Target, a GNAT-family acetyltransferase domain protein from Pseudomonadota: MIRRATADDLARVDLLIKAHPSALMDKGIDQLHEMLEAEDCEILIREDQGFAGFATLHMLYDQVWYLDNFAVDGPGQGQKLIRDMLAVVFDELGAHRLMCDVVFDNAAGMTAMRRAGFTFEGNMRQCWKRGGIWVDCHAFSMLAPEWQKIRG

Starting design, an 80-residue minibinder: DDDDDDDLLRLLDKAEAGDEEAAAAVLEARGVSEDEIEGFADMSFTQFTRWLREVVEANGGLHPDQLFRFLLGQYRQAQQ

Modelled complex:
């Protein structure tokens, strides 16, 4: 089950982001509160007998959205979160295109994007200075017609 | 037109590789000042994406994904 976050969720989301510093840039809880009040952002919560994960999304331009962070709590939740989030992005928010990028050494994240049906779009060279070292990210996207084919 | 587009894409590629002259040329061509880049450190990501939409609109929507990727790198650098 997926739903919009409330203020009560943000401590858990912030904690999960901070648990993955090699893969996720820290926002801080104040930025998460700002997102709850913004019309051009979404924080989605997956529940499966409690908190199972989250996704944060920003609109970049008309009908184009960006997935900036997502993480799950517990095994087997990743593809379920991604599929629930895709339905919100394309079916509810009316996106044409969803973009994301995955840091070069996050093999699990890249596998997750490919399994969910995202298309690799290229290497973003030195896109993140992580702990004083420039690292690459791999760009992925999904288009609305591709989602329609996946969902059936 | 296609020569100008190719030149900008080459500049974006060089800027992503760390070429400071190419990075400055991209910013100048898109009307992005150094003061705006310095301001990234004080922006939330939500403020950054809203600012980006304004830049893309001001440039007639030309190459928005490439511009986003380049500016995202600059934003991430400023958050360190």
């Amino acid at each position: 089950m997926i739903r919009r976050a409330t203020a009560d969720d943000l401590a858990r989301v912030d904690l999960l982001i901070k648990a993955h510093p090699s893969a996720l840039m820290d926002k801080g809880i104040d930025q998460l509160h700002e997102m709850l009040e913004a019309e051009d952002c979404e924080i989605l919560i997956r529940e499966d007998q409690g908190f199972a994960g989250f996704a944060t999304l920003h609109m970049l331009y008309d009908q184009v959205w960006y997935l900036d962070n997502f993480a799950v709590d517990g095994p087997g939740q990743g593809q379920k979160l991604i599929r629930d989030m895709l339905a919100v992005v394309f079916d509810e928010l009316g996106a044409h295109r969803l973009m994301c990028d995955v840091v070069f050494d996050n093999a699990a994240g890249m596998t997750a994007m490919r399994r969910a049906g995202f298309t690799f779009e290229g290497n973003m060279r030195q896109c993140w200075k992580r702990g004083g070292i420039w690292v690459d990210c791999h760009a992925f996207s999904m288009l609305a017609p591709e989602w329609q084919k996946i969902r059936g | 037109d296609d020569d100008d587009d190719d030149d900008l894409l080459r500049l974006l590629d060089k800027a992503e590789a760390g070429d400071e002259e190419a990075a400055a040329a991209v910013l100048e061509a898109r009307g992005v000042s150094e003061d705006e880049i310095e301001g990234f450190a004080d922006m939330s990501f939500t403020q950054f994406t809203r600012w980006l939409r304004e830049v893309v609109e001001a440039n007639g929507g030309l190459h928005p994904d490439q511009l986003f990727r380049f500016l995202l790198g600059q934003y991430r650098q400023a958050q360190q």

The site ran across target strands bearing H58, L60, Y61, Y66, R97, M99 and D101. Target Q31, E34 and D40 lay toward one side, and M124 and W134 toward the other. The binder met this surface mainly with helices 4 and 5. All structures and binding changes came from a computational model judging predicted interfaces, and none was measured.

Trial 1 tried F45K+R53V+R76L; binding dropped sharply, per the model, and no reliable pose emerged. Binder F45 had rested against target H58, Y66 and D68. R53, also on helix 4, had paired with target D40 and hydrogen-bonded to the M59 backbone, while R76 on helix 5 had paired with target D101. Losing an aromatic ring and both charge pairs probably cost too much, though their shares could not be separated.

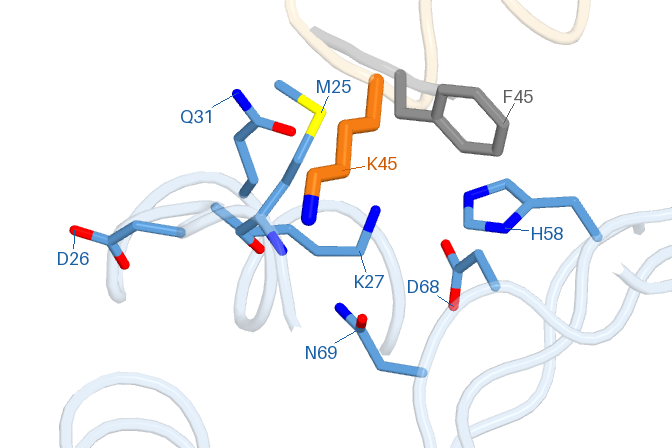
F45K laid onto the earlier pose near target Q31, H58 and D68, with the old side chain gray, the new one orange and target residues blue. The close-ups each come from a single predicted structure, whose polar contacts are dashed; the description keeps to bonds found in a majority of the models.

In trial 2, the predicted outcome of S44R+R50K+R53D was a large loss, with no dependable placement. Binder S44, just before helix 4, had hydrogen-bonded to target E34, and R50 and R53 had both formed salt bridges with target D40. Lysine kept a positive charge, but aspartate at 53 would be expected to repel D40.

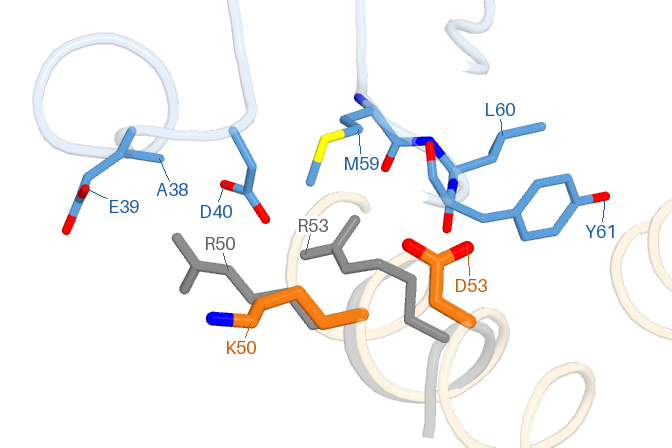
R53D and R50K laid onto the earlier pose near target D40, M59 and Y61.

Trial 3 modified the binder through I37V+R69W, and its predicted affinity rose. Position 37 on helix 3 made no lasting contact in either form. On helix 5, R69 had paired with target E121 but sat close to the like charge of target R97. W69 spread across target Y66, M99, C100, D101, M124 and A139. A broad, uncharged ring plausibly suited this largely nonpolar patch better. This variant became the current lead.

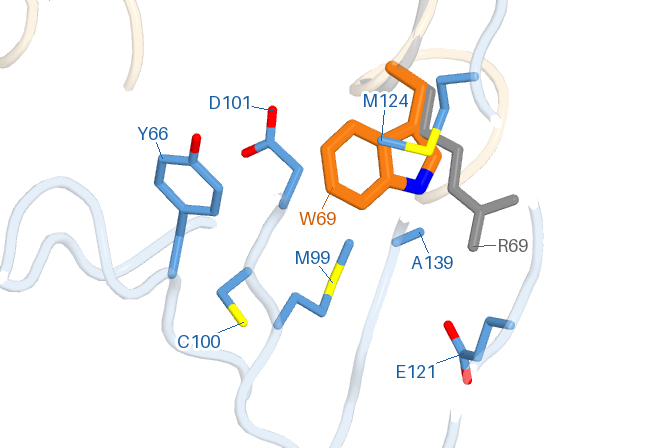
R69W among target Y66, M99, D101, E121 and M124.

Trial 4 tried E16D+L72A+R76L; modelled binding dropped. Binder D16 on helix 1 gained a backbone hydrogen bond to target R125, while A72 lost the leucine's faint contact with target Y66. L76 still touched target M25, but gave up the arginine's hydrogen bond to Y66, salt bridge to D101 and contact with W128. Those losses seemed the likeliest cause.

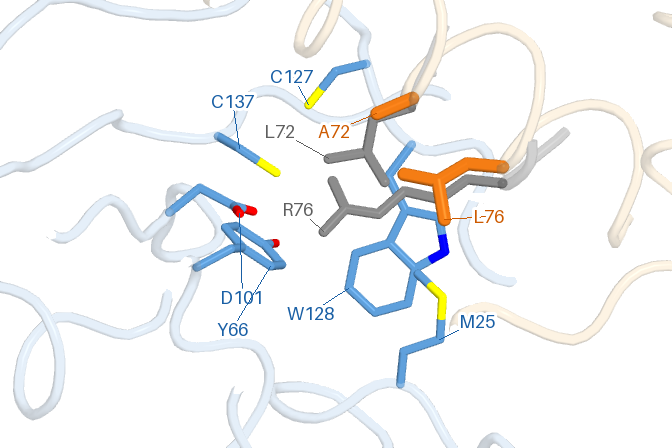
R76L and L72A near target M25, Y66, D101 and W128.

In trial 5, the computed outcome of A17E+F45R was a steep loss, leaving the pose uncertain. Binder A17 had only grazed target R125, whereas F45 had lain against target K27, H58, Y66 and D68. Arginine may have fitted poorly into the ring's space, and would bring a positive charge near K27.

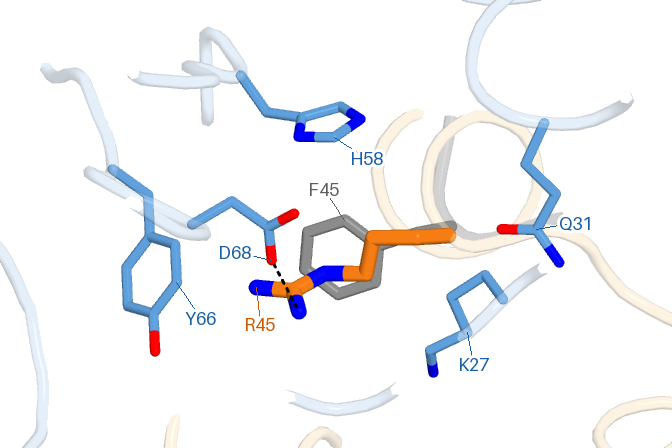
F45R near target K27, Q31, H58 and Y66.

With R53Y+Y75K+Q79G in trial 6, predicted affinity fell heavily and no trustworthy complex formed. Binder Y75 had brushed target Q31, and Q79 in the tail had leaned on target M25. Tyrosine at 53 kept bulk but could not replace the salt bridge to target D40, probably the more serious loss.

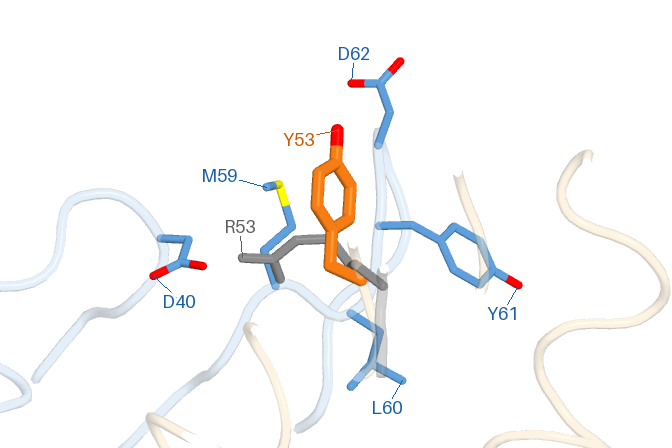
R53Y beside target D40, M59 and Y61.

Trial 7 tried F45N+R53V; binding dropped sharply in the model, without a settled pose. Asparagine offered far less nonpolar surface to target H58 and Y66, and valine had no charge for target D40. Binder R76 was intact here, so changing 45 and 53 together was enough to unsettle the prediction.

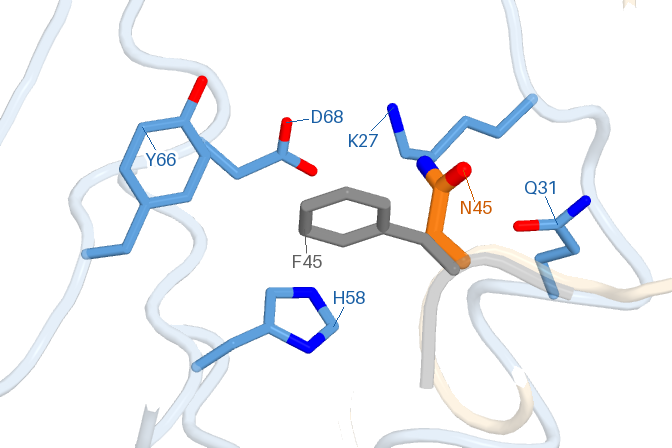
F45N laid onto the earlier pose near target K27, H58 and Y66.

In trial 8, the predicted outcome of S44N+W69N+R76V was a large loss, and the binder could not be placed reliably. S44N altered the hydrogen-bond partner of target E34. The other mutations removed the ring covering target M99 and M124 and the charge facing target D101, likely stripping helix 5 of much of its grip.

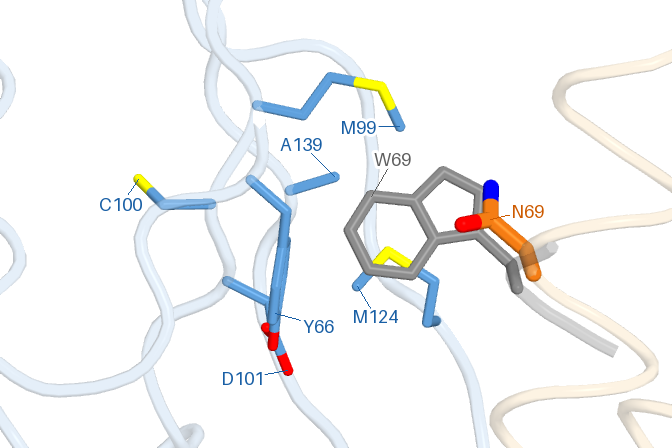
W69N laid onto the earlier pose near target Y66, M99 and M124.

Trial 9 introduced F45S+F68Y+Q80I, and computed affinity fell steeply, with the arrangement unresolved. Serine was presumably too small to fill the space beside target H58 and Y66. Binder F68 had nestled against target L60, Y66 and M99, where an added hydroxyl might be hard to accommodate. Isoleucine also lacked the amide with which binder Q80 could bond to the target K129 backbone.

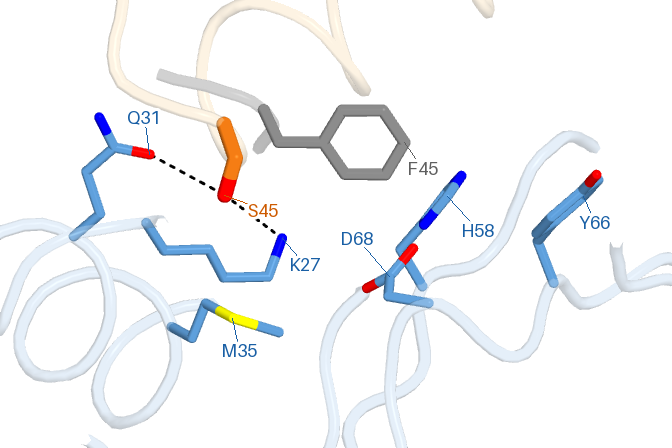
F45S near target K27, Q31, H58 and Y66.

Trial 10 tried R50Q+F68L+Q77F; modelled binding dropped sharply. Binder Q50 reduced the salt bridge with target D40 to a hydrogen bond. L68 kept target L60 but no longer reached Y66 or M99, although binder L72 now settled against Y66. F77 touched target W134, as the glutamine had. The lost charge and the smaller side chain at 68 were both plausible causes.

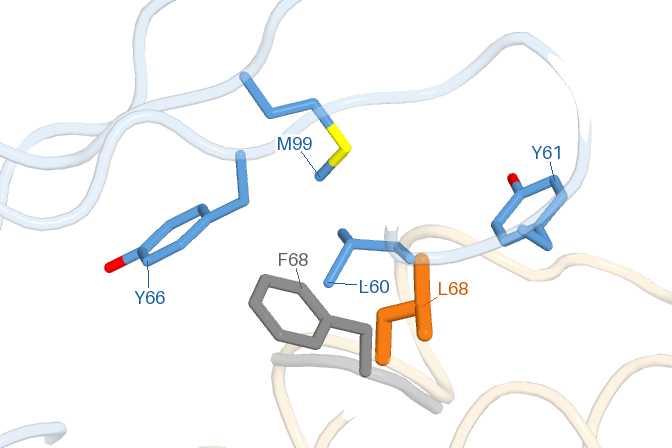
F68L among target L60, Y61, Y66 and M99.

In trial 11, the computed outcome of R50I+L72F+Y75R was a large loss, with no credible pose. Isoleucine could not pair with target D40. Binder L72 and Y75 had only skimmed target Y66 and Q31, but their replacements might have crowded the interface or disturbed helix 5.

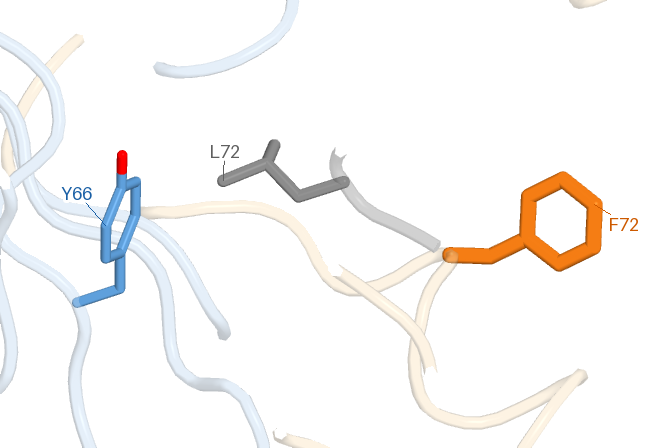
L72F laid onto the earlier pose beside target Y66.

Under A23S+T46V in trial 12, predicted affinity held steady. Binder position 23 on helix 2 stayed clear of the target. V46 on helix 4 kept contact with target E34 but lost C41. Valine is close to threonine in shape, so the hydroxyl appeared dispensable. The current lead was retained.

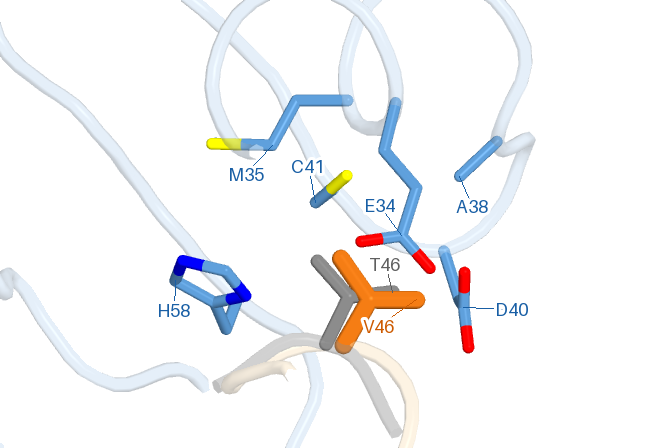
T46V near target E34, M35, C41 and H58.

Trial 13 tried T46V+W69L+A78Q; binding dropped, per the model. Binder V46 touched target E34 and C41, and position 78 made no lasting contact. L69 reached only target M99 and M124, leaving Y66, C100, D101 and A139. Since T46V had been tolerated, this suggested that the breadth of tryptophan mattered beyond its being nonpolar.

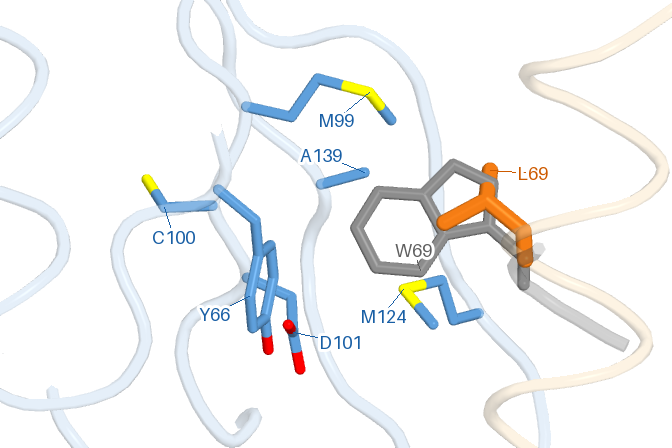
W69L near target Y66, M99, M124 and A139.

In trial 14, the predicted outcome of T46V+D65A was essentially no change. Binder V46 again touched target E34. A65 on helix 5 gave up the salt bridge to target R97 and only grazed Y61, R97 and M99. That charge pair apparently contributed little, and the current lead stood.

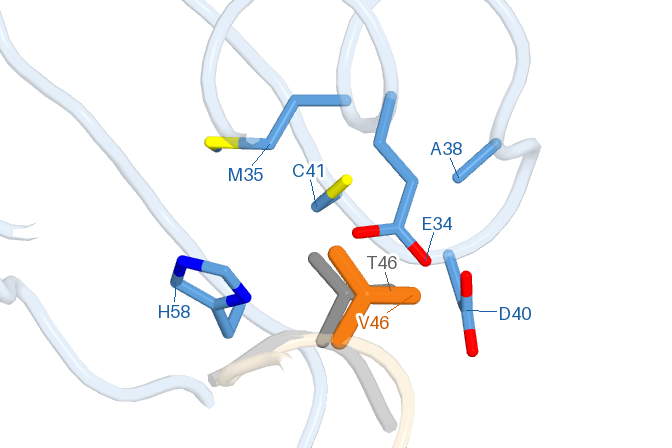
T46V beside target E34, A38 and C41.

Trial 15 brought in R50H+G73M+Q80F, and modelled affinity fell. Binder M73 gained packing against target C127. F80 lay against target W128 and K129 but lost the hydrogen bond to the K129 backbone. H50 still touched and hydrogen-bonded to target D40, without a salt bridge. The weakened polar interactions may have outweighed the added packing.

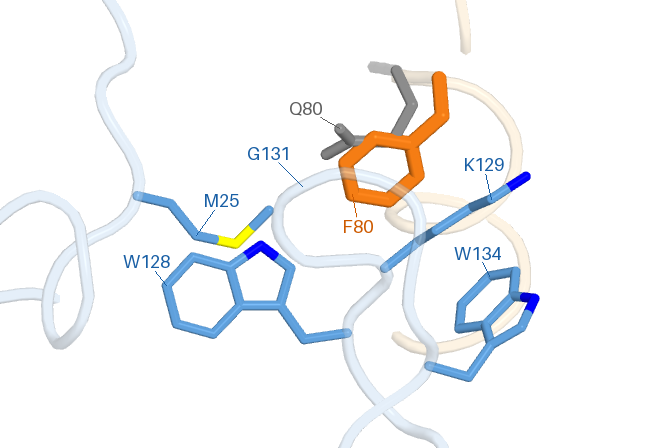
Q80F near target W128, K129 and W134.

Trial 16 tried G39S+P64A+G73I; predicted binding rose. Binder position 39 on helix 3 remained off the interface. A64 kept the proline's packing against target Y61 and showed a backbone hydrogen bond to it. I73 rested on target C127, which glycine had scarcely reached. Filling that gap and replacing a flexible glycine within helix 5 could both have helped, though no mutation was isolated. All three were carried into the current lead.

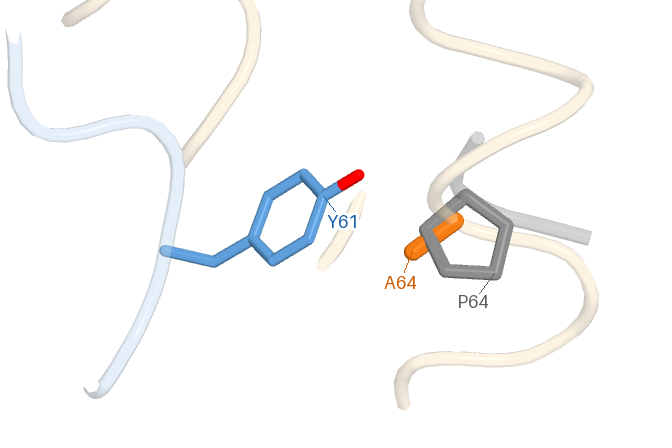
P64A beside target Y61.

In trial 17, the computed outcome of F68D+Q77M was a large loss. Binder D68 hydrogen-bonded to target Y61 and touched M99 but left L60 and Y66, while M77 largely withdrew from target W134. Contacts shifted elsewhere too: binder T46 gained a hydrogen bond to target H58, and F45 and R53 lost theirs to target Q31 and the L60 backbone. A small carboxylate was probably a poor substitute for a ring in this nonpolar spot.

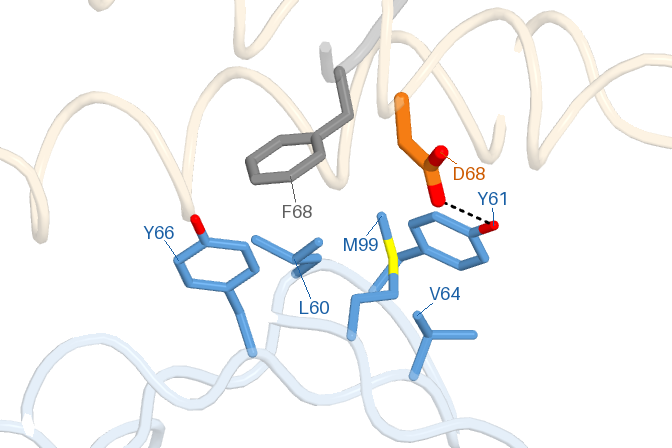
F68D among target L60, Y61, Y66 and M99.

Through E16I+R30Y+T46I in trial 18, predicted affinity rose. Binder I16 traded a backbone hydrogen bond to target R125 for packing against M124, and position 30 stayed away from the target. I46 kept target E34 and C41 and also reached M35. Valine had been neutral there, so the extra length may have helped, although I16 could equally have contributed. This variant became the current lead.

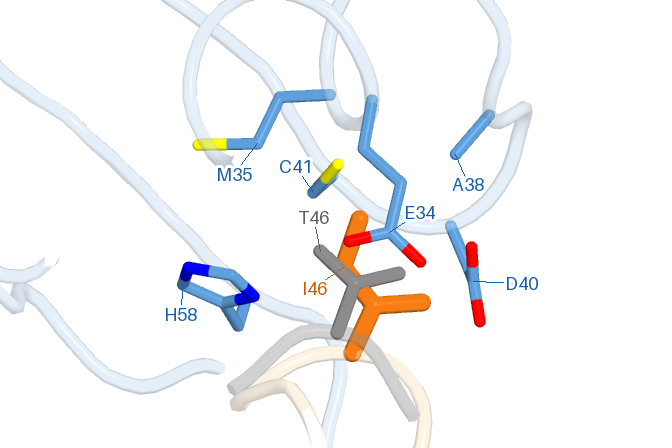
T46I near target E34, M35 and C41.

Trial 19 tried F45T+I46K+L72G; modelled binding dropped sharply and no firm pose remained. Threonine removed the ring against target K27, H58 and Y66, and lysine put a charge where isoleucine had met target M35 and C41. Glycine at 72 lost only light contacts with target Y66 and D101, but may have loosened helix 5.

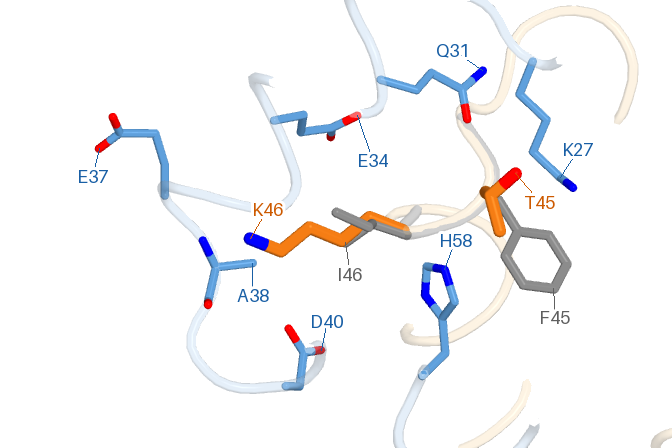
F45T and I46K laid onto the earlier pose near target K27, Q31, E34 and H58.

The best design overall came from trial 18 and carried E16I+R30Y+I37V+G39S+T46I+P64A+R69W+G73I. It was predicted to bind far better than the start, with a confidently modelled interface.

Final sequence: DDDDDDDLLRLLDKAIAGDEEAAAAVLEAYGVSEDEVESFADMSFIQFTRWLREVVEANGGLHADQLFWFLLIQYRQAQQ

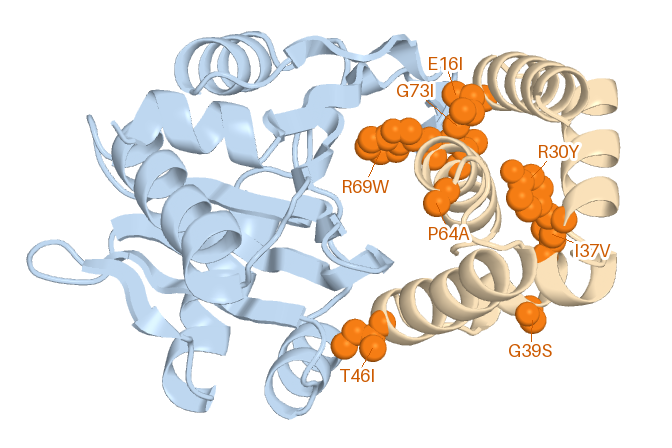
The whole final complex, with the target pale blue, the binder pale orange and side chains differing from the start as orange spheres.

For this target, the predictions favored large aromatic side chains at the core of the binder's interface: F45 against target H58 and Y66, F68 against L60, Y66 and M99, and W69 over the patch around M99 and M124. They also favored arginine at binder 50 and 53 facing target D40, and at 76 facing Y66 and D101. Around this core, the best design placed isoleucine at 46, 73 and 16, reaching target M35, C127 and M124, and alanine at 64 beside Y61. The hydroxyl at binder 46 and the charge at 65 appeared optional, and the changes at 30, 37 and 39 had no contacts to explain any benefit.

The predictions argued against shrinking or charging the three aromatic positions, and against removing or reversing the charge of those arginines. Because mutations always came in groups, these preferences remained inferences from recurring patterns.